The target was a glutaredoxin domain-containing protein from Pseudomonadota.

Target sequence: MPIKRQKNQTLKRQLQLIKYTIYSKKNCSYCDRAAALLDNMDMSFEIKKIDEDINLYKEMQEKAPLMKTLPVILKNNELIGGFHDLVTSLDS

Starting nanobody, numbered sequentially along the chain: QVQLVESGGGLVRTGGSLRLSCAASGSILSIDVAKWYRQAPGLQREWIATIRIDEEPKYASSVEGRFTGSRENEETVYLYLNNLEPEDTAVYYCEVRLTGPRLSYWGQGTQVTVSS

Predicted structure:
């Protein structure tokens, strides 16, 4: 008899009030580190590839007009910054 | 005792494909989360994919579009490696979290070598 997946873990992730967005591109080492960190903490996040969709690039520029590097990371649609800013925000 | 076994590695030429397998045995609990990592000699272990039940898989930027993770059944996940490049040469590891007590298990790794 197969063991059912524990429903509470999946539901908790989907009901989390905090959601991150990582703007990324192909071969972005720090983007991958940011994703791995959030994934290891069971945080909800999505990855938006700006080199694959010009609309995502424009979305990123609107949210983070002064940033010149990736990743660009949002927490609940509010700019946090890059990878090191994410690390600092999670240590608090 | 739960055993986690990775398999499917090997030697392939550039542009080749492999299917890695990660199978949990010795438990009636099912895989909740499977994560794939790889480590090339002298480099840090890097995350490359996460497969969670009822969610779309997530991939590292270096492999997205070339690698595909899937859950075969409650005890087995696959990682399909397509269009392989020499830079993909590494030992590939699978970490699984089973349902219930949230225990995590690691395999011993499977070597993937991509030649020119």
């Amino acid at each position: 008899m197969p063991i059912k997946r524990q429903k509470n873990q999946t539901l908790k992730r989907q009901l989390q009030l905090i959601k991150y967005t990582i703007y990324s591109k192909k071969n972005c080492s720090y983007c991958d580190r940011a994703a791995a960190l959030l994934d290891n903490m069971d945080m909800s996040f999505e990855i938006k590839k700006i080199d694959e969709d010009i609309n995502l690039y424009k979305e990123m520029q609107e949210k983070a007009p002064l940033m010149k590097t990736l990743p660009v990371i949002l927490k609940n649609n509010e700019l946090i910054g890059g990878f090191h800013d994410l690390v600092t925000s999670l240590d608090s | 005792q739960v055993q986690l076994v990775e398999s499917g590695g090997g030697l392939v030429r550039t542009g080749g494909s492999l299917r890695l397998s990660c199978a949990a045995s010795g438990s009636i609990l099912s895989i909740d989360v499977a994560k794939w990592y790889r480590q090339a000699p002298g480099l840090q272990r890097e995350w490359i994919a996460t497969i969670r039940i009822d969610e779309e898989p997530k991939y590292a930027s270096s492999v997205e579009g070339r690698f595909t993770g899937s859950r075969e059944n409650e005890e087995t996940v696959y990682l399909y490696l397509n269009n392989l490049e020499p830079e993909d040469t590494a030992v590939y590891y699978c970490e699984v979290r089973l349902t219930g007590p949230r225990l995590s298990y690691w395999g011993q790794g499977t070597q993937v070598t991509v030649s020119s």

All structures and effects on binding described here were computed, and none was tested by experiment.

## Mutant 1: R52W

R52W, in the binder's CDR2, was predicted to impair binding. The arginine had formed salt bridges with target D39 and D42 and a hydrogen bond to the backbone of D39, while lying against the like-charged target R13. With tryptophan, no reliable binding mode emerged. A bulky, neutral ring probably could not make up for the lost charge pairing, and the starting design was kept.

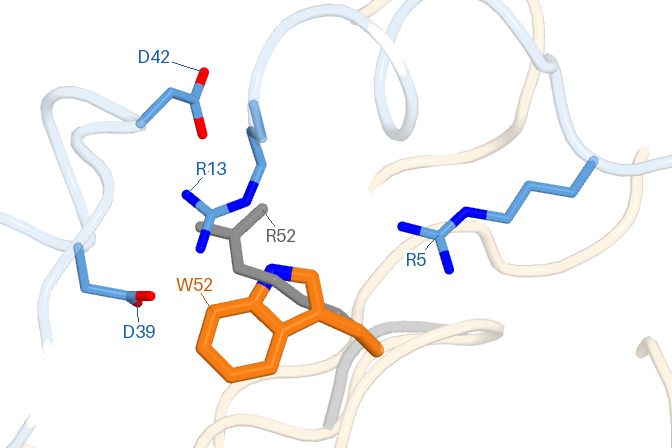
R52W laid onto the earlier pose near target R5, R13, D39 and D42, with the old side chain gray, the new one orange and target residues blue. Throughout, dashed lines are the polar contacts of just the one model drawn; the discussion ignores those that don't recur across predictions.

## Mutant 2: R97H

The R97H variant was a worse binder than the starting design in the model. From CDR3, R97 had made a salt bridge with target D42, whereas the histidine mutant could not be placed with confidence. Histidine is shorter and mostly uncharged at neutral pH, so it probably lacked the reach and charge to pair with that aspartate. The edit was dropped.

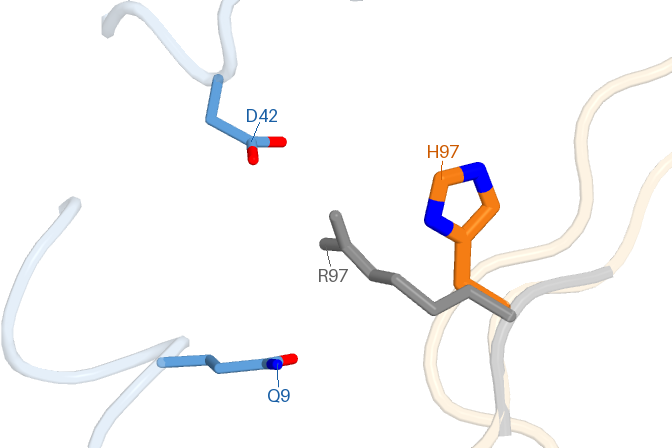
R97H laid onto the earlier pose, with target Q9 and D42.

## Mutant 3: R52K

With R52K, the complex was expected to form less readily. Lysine preserved the positive charge facing target D39 and D42, yet the binder's placement became uncertain. Charge alone therefore seemed insufficient: arginine's flat guanidinium group can donate hydrogen bonds across a wider span than lysine's amine. R52 stayed.

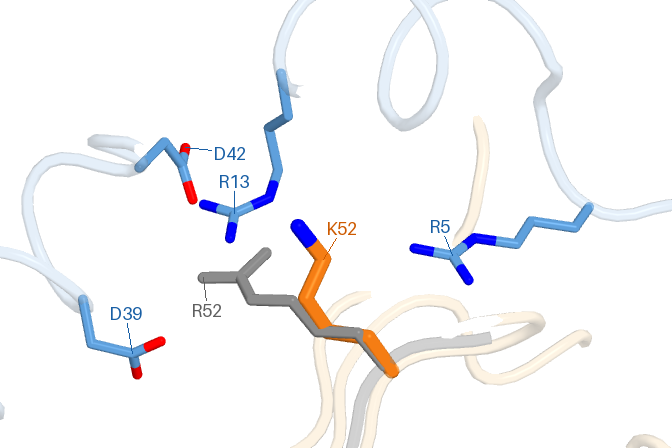
R52K laid onto the earlier pose, with target R5, R13, D39 and D42.

## Mutant 4: G100E

The G100E variant probably bound better, according to the prediction. The CDR3 glycine had made no lasting contact, but glutamate reached the positive side chain of target R5 and formed a salt bridge. Binder I53 and T99 also came to rest against target Q6, so the gain may have reflected a broader hold on the target's N-terminal stretch. This mutant became the best design so far.

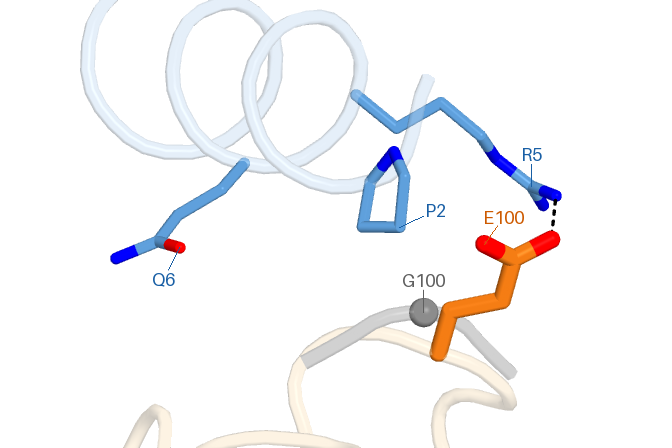
G100E, with target P2, R5 and Q6.

## Mutant 5: T99Q

Following T99Q, the modeled complex showed essentially unchanged binding. The CDR3 threonine had touched target Q6; glutamine found no stable partner, and binder I53 also lost touch with Q6. That packing evidently contributed little. The edit was not carried forward.

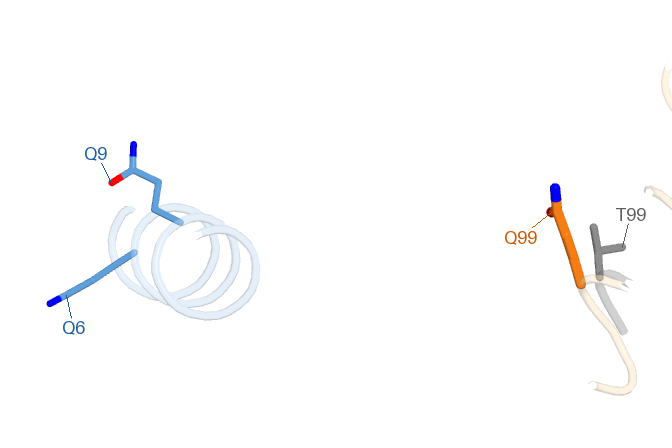
T99Q, with target Q6 and Q9.

## Mutant 6: L29Q and D32E

Together, the CDR1 edits L29Q and D32E gave a variant predicted to associate more readily than the best design so far. Position 29 had no persistent target contact before or after, and binder D32 had only grazed target Q9, a contact that E32 lacked. The binder shifted, separating its I53 and T99 from target Q6 and its R102 from target Q9. These contacts did not explain the gain, and neither edit could be credited alone. Both were carried forward with G100E.

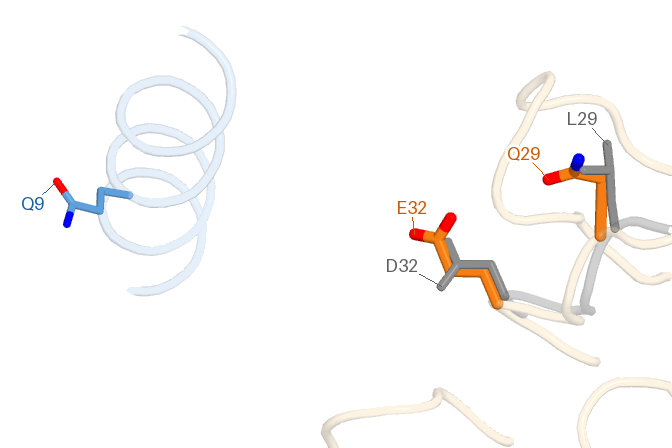
L29Q and D32E in the binder, with target Q9.

## Mutant 7: T99I

T99I appeared to have no real effect on predicted binding. In the best design so far, T99 no longer had a regular partner on the target. The more hydrophobic isoleucine packed against target R5 and Q6 as the pose moved, but covering these polar side chains seemed to bring little benefit. Threonine was retained.

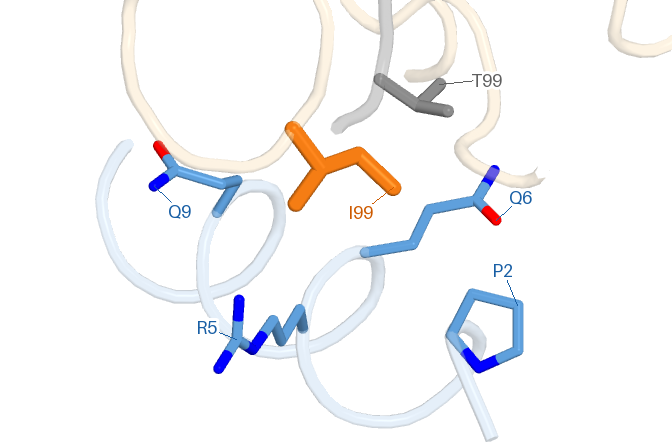
T99I, with target P2, R5, Q6 and Q9.

## Mutant 8: T50M

The T50M variant was computed to be a far worse binder than the best design so far. T50, in CDR2, had sat against D39 on a target helix and hydrogen-bonded to it. With methionine, the model found no convincing arrangement. The longer side chain lacks a hydroxyl and may have crowded the aspartate while leaving it short of a polar partner. The edit was discarded.

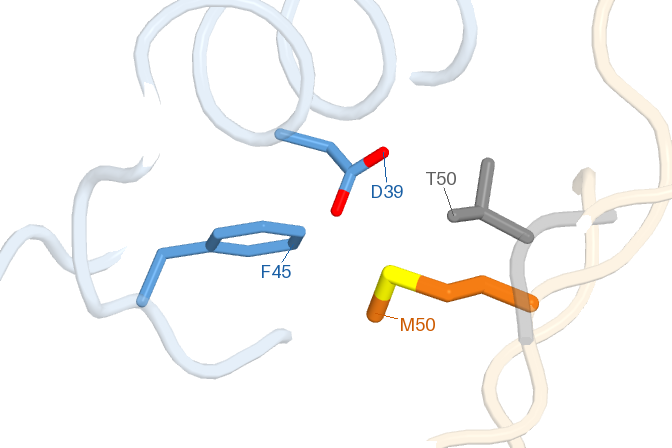
T50M, with target D39 and F45.

## Mutant 9: R52T and R97D

With R52T and R97D, the complex was expected to form much less readily. Binder R52 had paired with target D39 and D42, and binder R97 with D42; the double mutant had no well-defined pose. Threonine removed a positive charge, and aspartate put a negative one where it would probably repel D42. Their separate effects could not be resolved, and neither was kept.

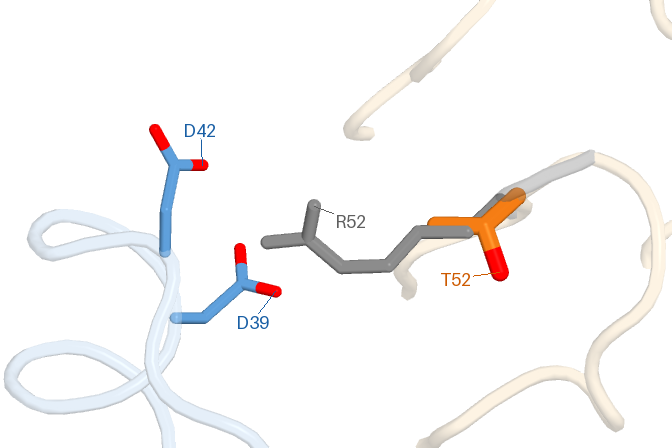
R52T laid onto the earlier pose, with target D39 and D42.

## Mutant 10: Y59P and R97K

The variant carrying Y59P and R97K probably bound far worse, by the model's estimate. Y59, in CDR2, had only brushed target I47, while R97 had supplied its salt bridge to target D42. No trustworthy pose remained. Proline might have distorted the binder's backbone, or lysine might have met D42 less well than arginine despite its charge. The blame could not be assigned, and both edits were dropped.

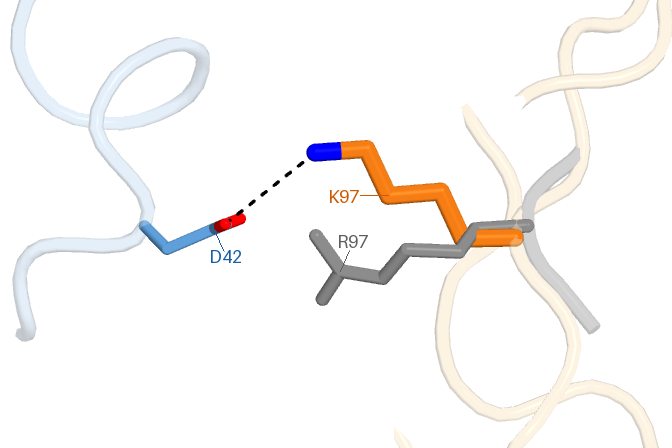
R97K, with target D42.

## Mutant 11: E32D and E100G

Following E32D and E100G, which restored the binder's original residues at those positions, predicted binding was about the same. Neither position held a steady target contact before or after; the earlier salt bridge from E100 to target R5 had already disappeared. This mutant differed from the start only by L29Q, suggesting that Q29 could sustain the advantage by itself, for reasons its contacts did not reveal. The best design so far kept E32 and E100.

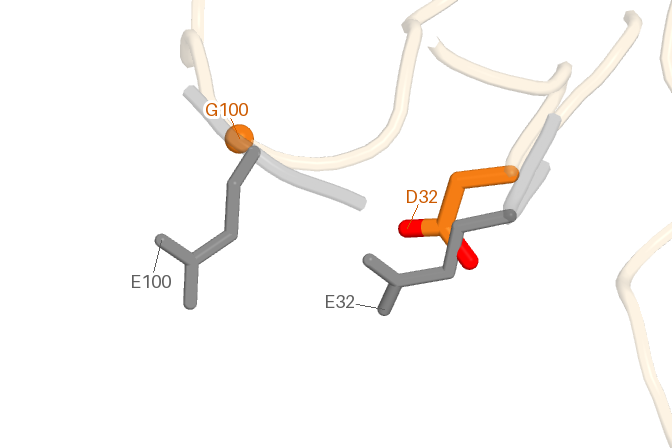
E32D and E100G, with no target residue close enough to be drawn.

## Mutant 12: K35R

K35R, in CDR1, gave a variant predicted to associate more readily than the best design so far. Lysine had formed a salt bridge with target D39 and a hydrogen bond to target N40. Arginine gave up N40 but paired with both D39 and D42, packed against D39 and hydrogen-bonded to its backbone. Its broader charged group seemed better suited to spanning the neighboring aspartates. K35R joined L29Q, D32E and G100E in the best design so far.

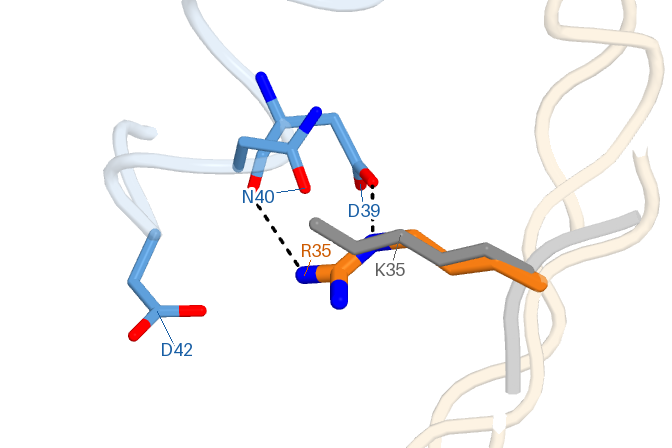
K35R, with target D39, N40 and D42.

## Mutant 13: Y59K and R97I

Y59K and R97I together appeared to impair predicted binding severely. K59 skimmed target I47 just as tyrosine had, but the nonpolar I97 lost the salt bridge to target D42 and gained nothing in its place. An unfavorable approach between binder E64 and target E52 also vanished, without rescuing the mutant. The missing salt bridge was a plausible cause, although Y59K was never tested alone. Neither edit was retained.

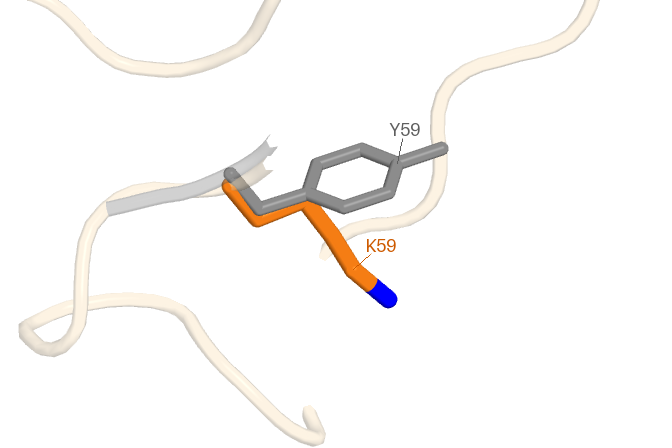
Y59K, with no target residue close enough to be drawn.

## Mutant 14: T50R

The T50R variant was a far worse binder in the calculation than the best design so far. Threonine's close, hydrogen-bonded fit against target D39 gave way to an unresolved binding mode. Although arginine complements aspartate in charge, it was probably too large here, and binder R35 and R52 already engaged D39. T50 was kept.

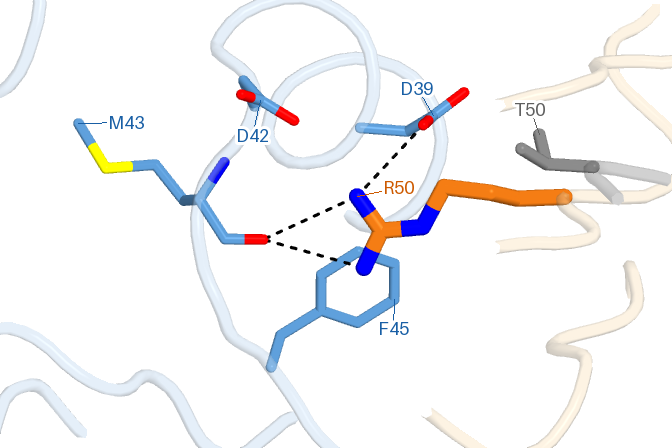
T50R, with target D39, D42, M43 and F45.

## Mutant 15: R52N

With R52N, the complex was predicted to form far less readily. The arginine had held target D39 and D42 through salt bridges and bonded to the D39 backbone; with asparagine, the binder could not be positioned reliably. A short, neutral amide can donate hydrogen bonds but cannot form salt bridges. Like the other replacements here, it pointed to a need for arginine's combination of reach, shape and charge, and it was dropped.

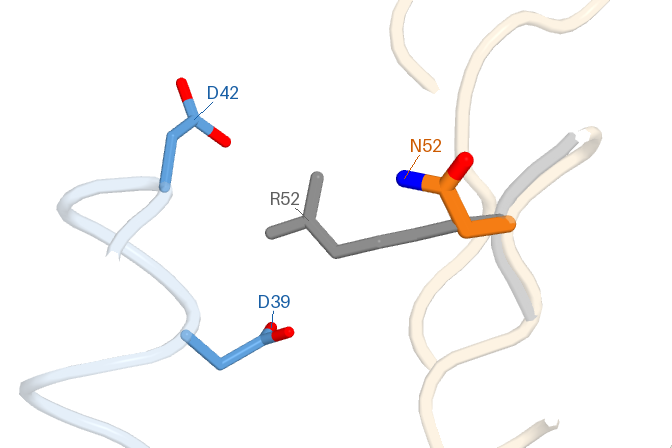
R52N laid onto the earlier pose, with target D39 and D42.

## Mutant 16: T50H

The T50H variant probably bound worse, judging from the model. Like threonine, histidine packed on target D39 and hydrogen-bonded to it, and it also touched target F45. The pose shifted, adding hydrogen bonds from binder Y37 to target N40 and from binder W47 to target D39. The added contacts did not account for the decline. As with methionine and arginine, a larger side chain may have disturbed a fit that suited threonine, so T50 remained.

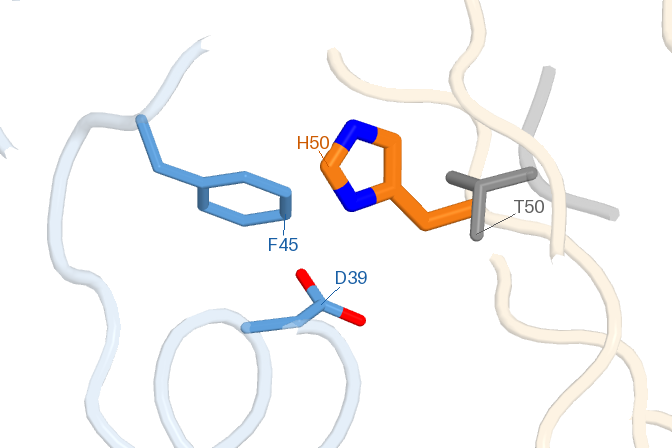
T50H, with target D39 and F45.

## What the predictions favored

The best design overall was mutant 12, carrying L29Q, D32E, K35R and G100E. It was predicted to bind far better than the starting nanobody, with moderate confidence in the modeled interface.

Final sequence: QVQLVESGGGLVRTGGSLRLSCAASGSIQSIEVARWYRQAPGLQREWIATIRIDEEPKYASSVEGRFTGSRENEETVYLYLNNLEPEDTAVYYCEVRLTEPRLSYWGQGTQVTVSS

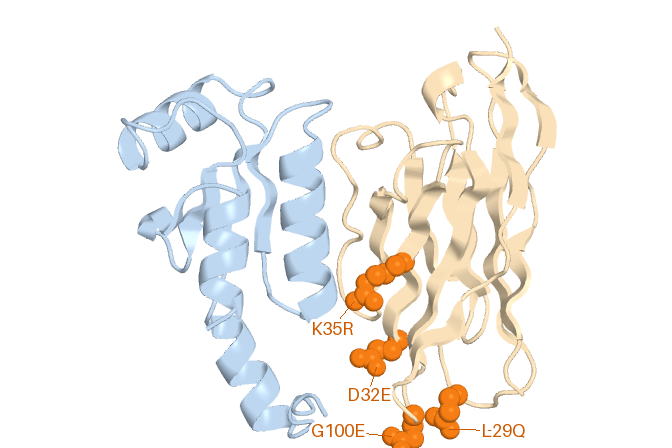
The whole final complex, with the target pale blue, the binder pale orange and the side chains that differ from the start as orange spheres.

The predictions favored a cluster of arginines around target D39 and D42. Binder R35 and R52 engaged both aspartates, while R97 and the untested R102 paired with D42. Arginine outperformed lysine at 35 and 52, and every mutant lacking R97 fared worse, although only R97H isolated that position. Position 50 suited a small hydrogen-bonding side chain, threonine, against target D39.

The rest of the interface was never edited, so its preferences remained unknown. Binder W47 lay on target D32, A35 and A36, binder A60 on target D32, and binder K58 on target F45. Binder S61 packed on target K26 and hydrogen-bonded to target D32 and the backbone of N27 and C28, while binder E64 paired with target K49.

At the binder's periphery, positions 32, 99 and 100 tolerated the changes tried, and glutamine at 29 seemed helpful without a steady contact. Above all, the predictions favored keeping the arginines that faced D39 and D42, and avoiding neutral or acidic replacements for them and larger side chains at position 50.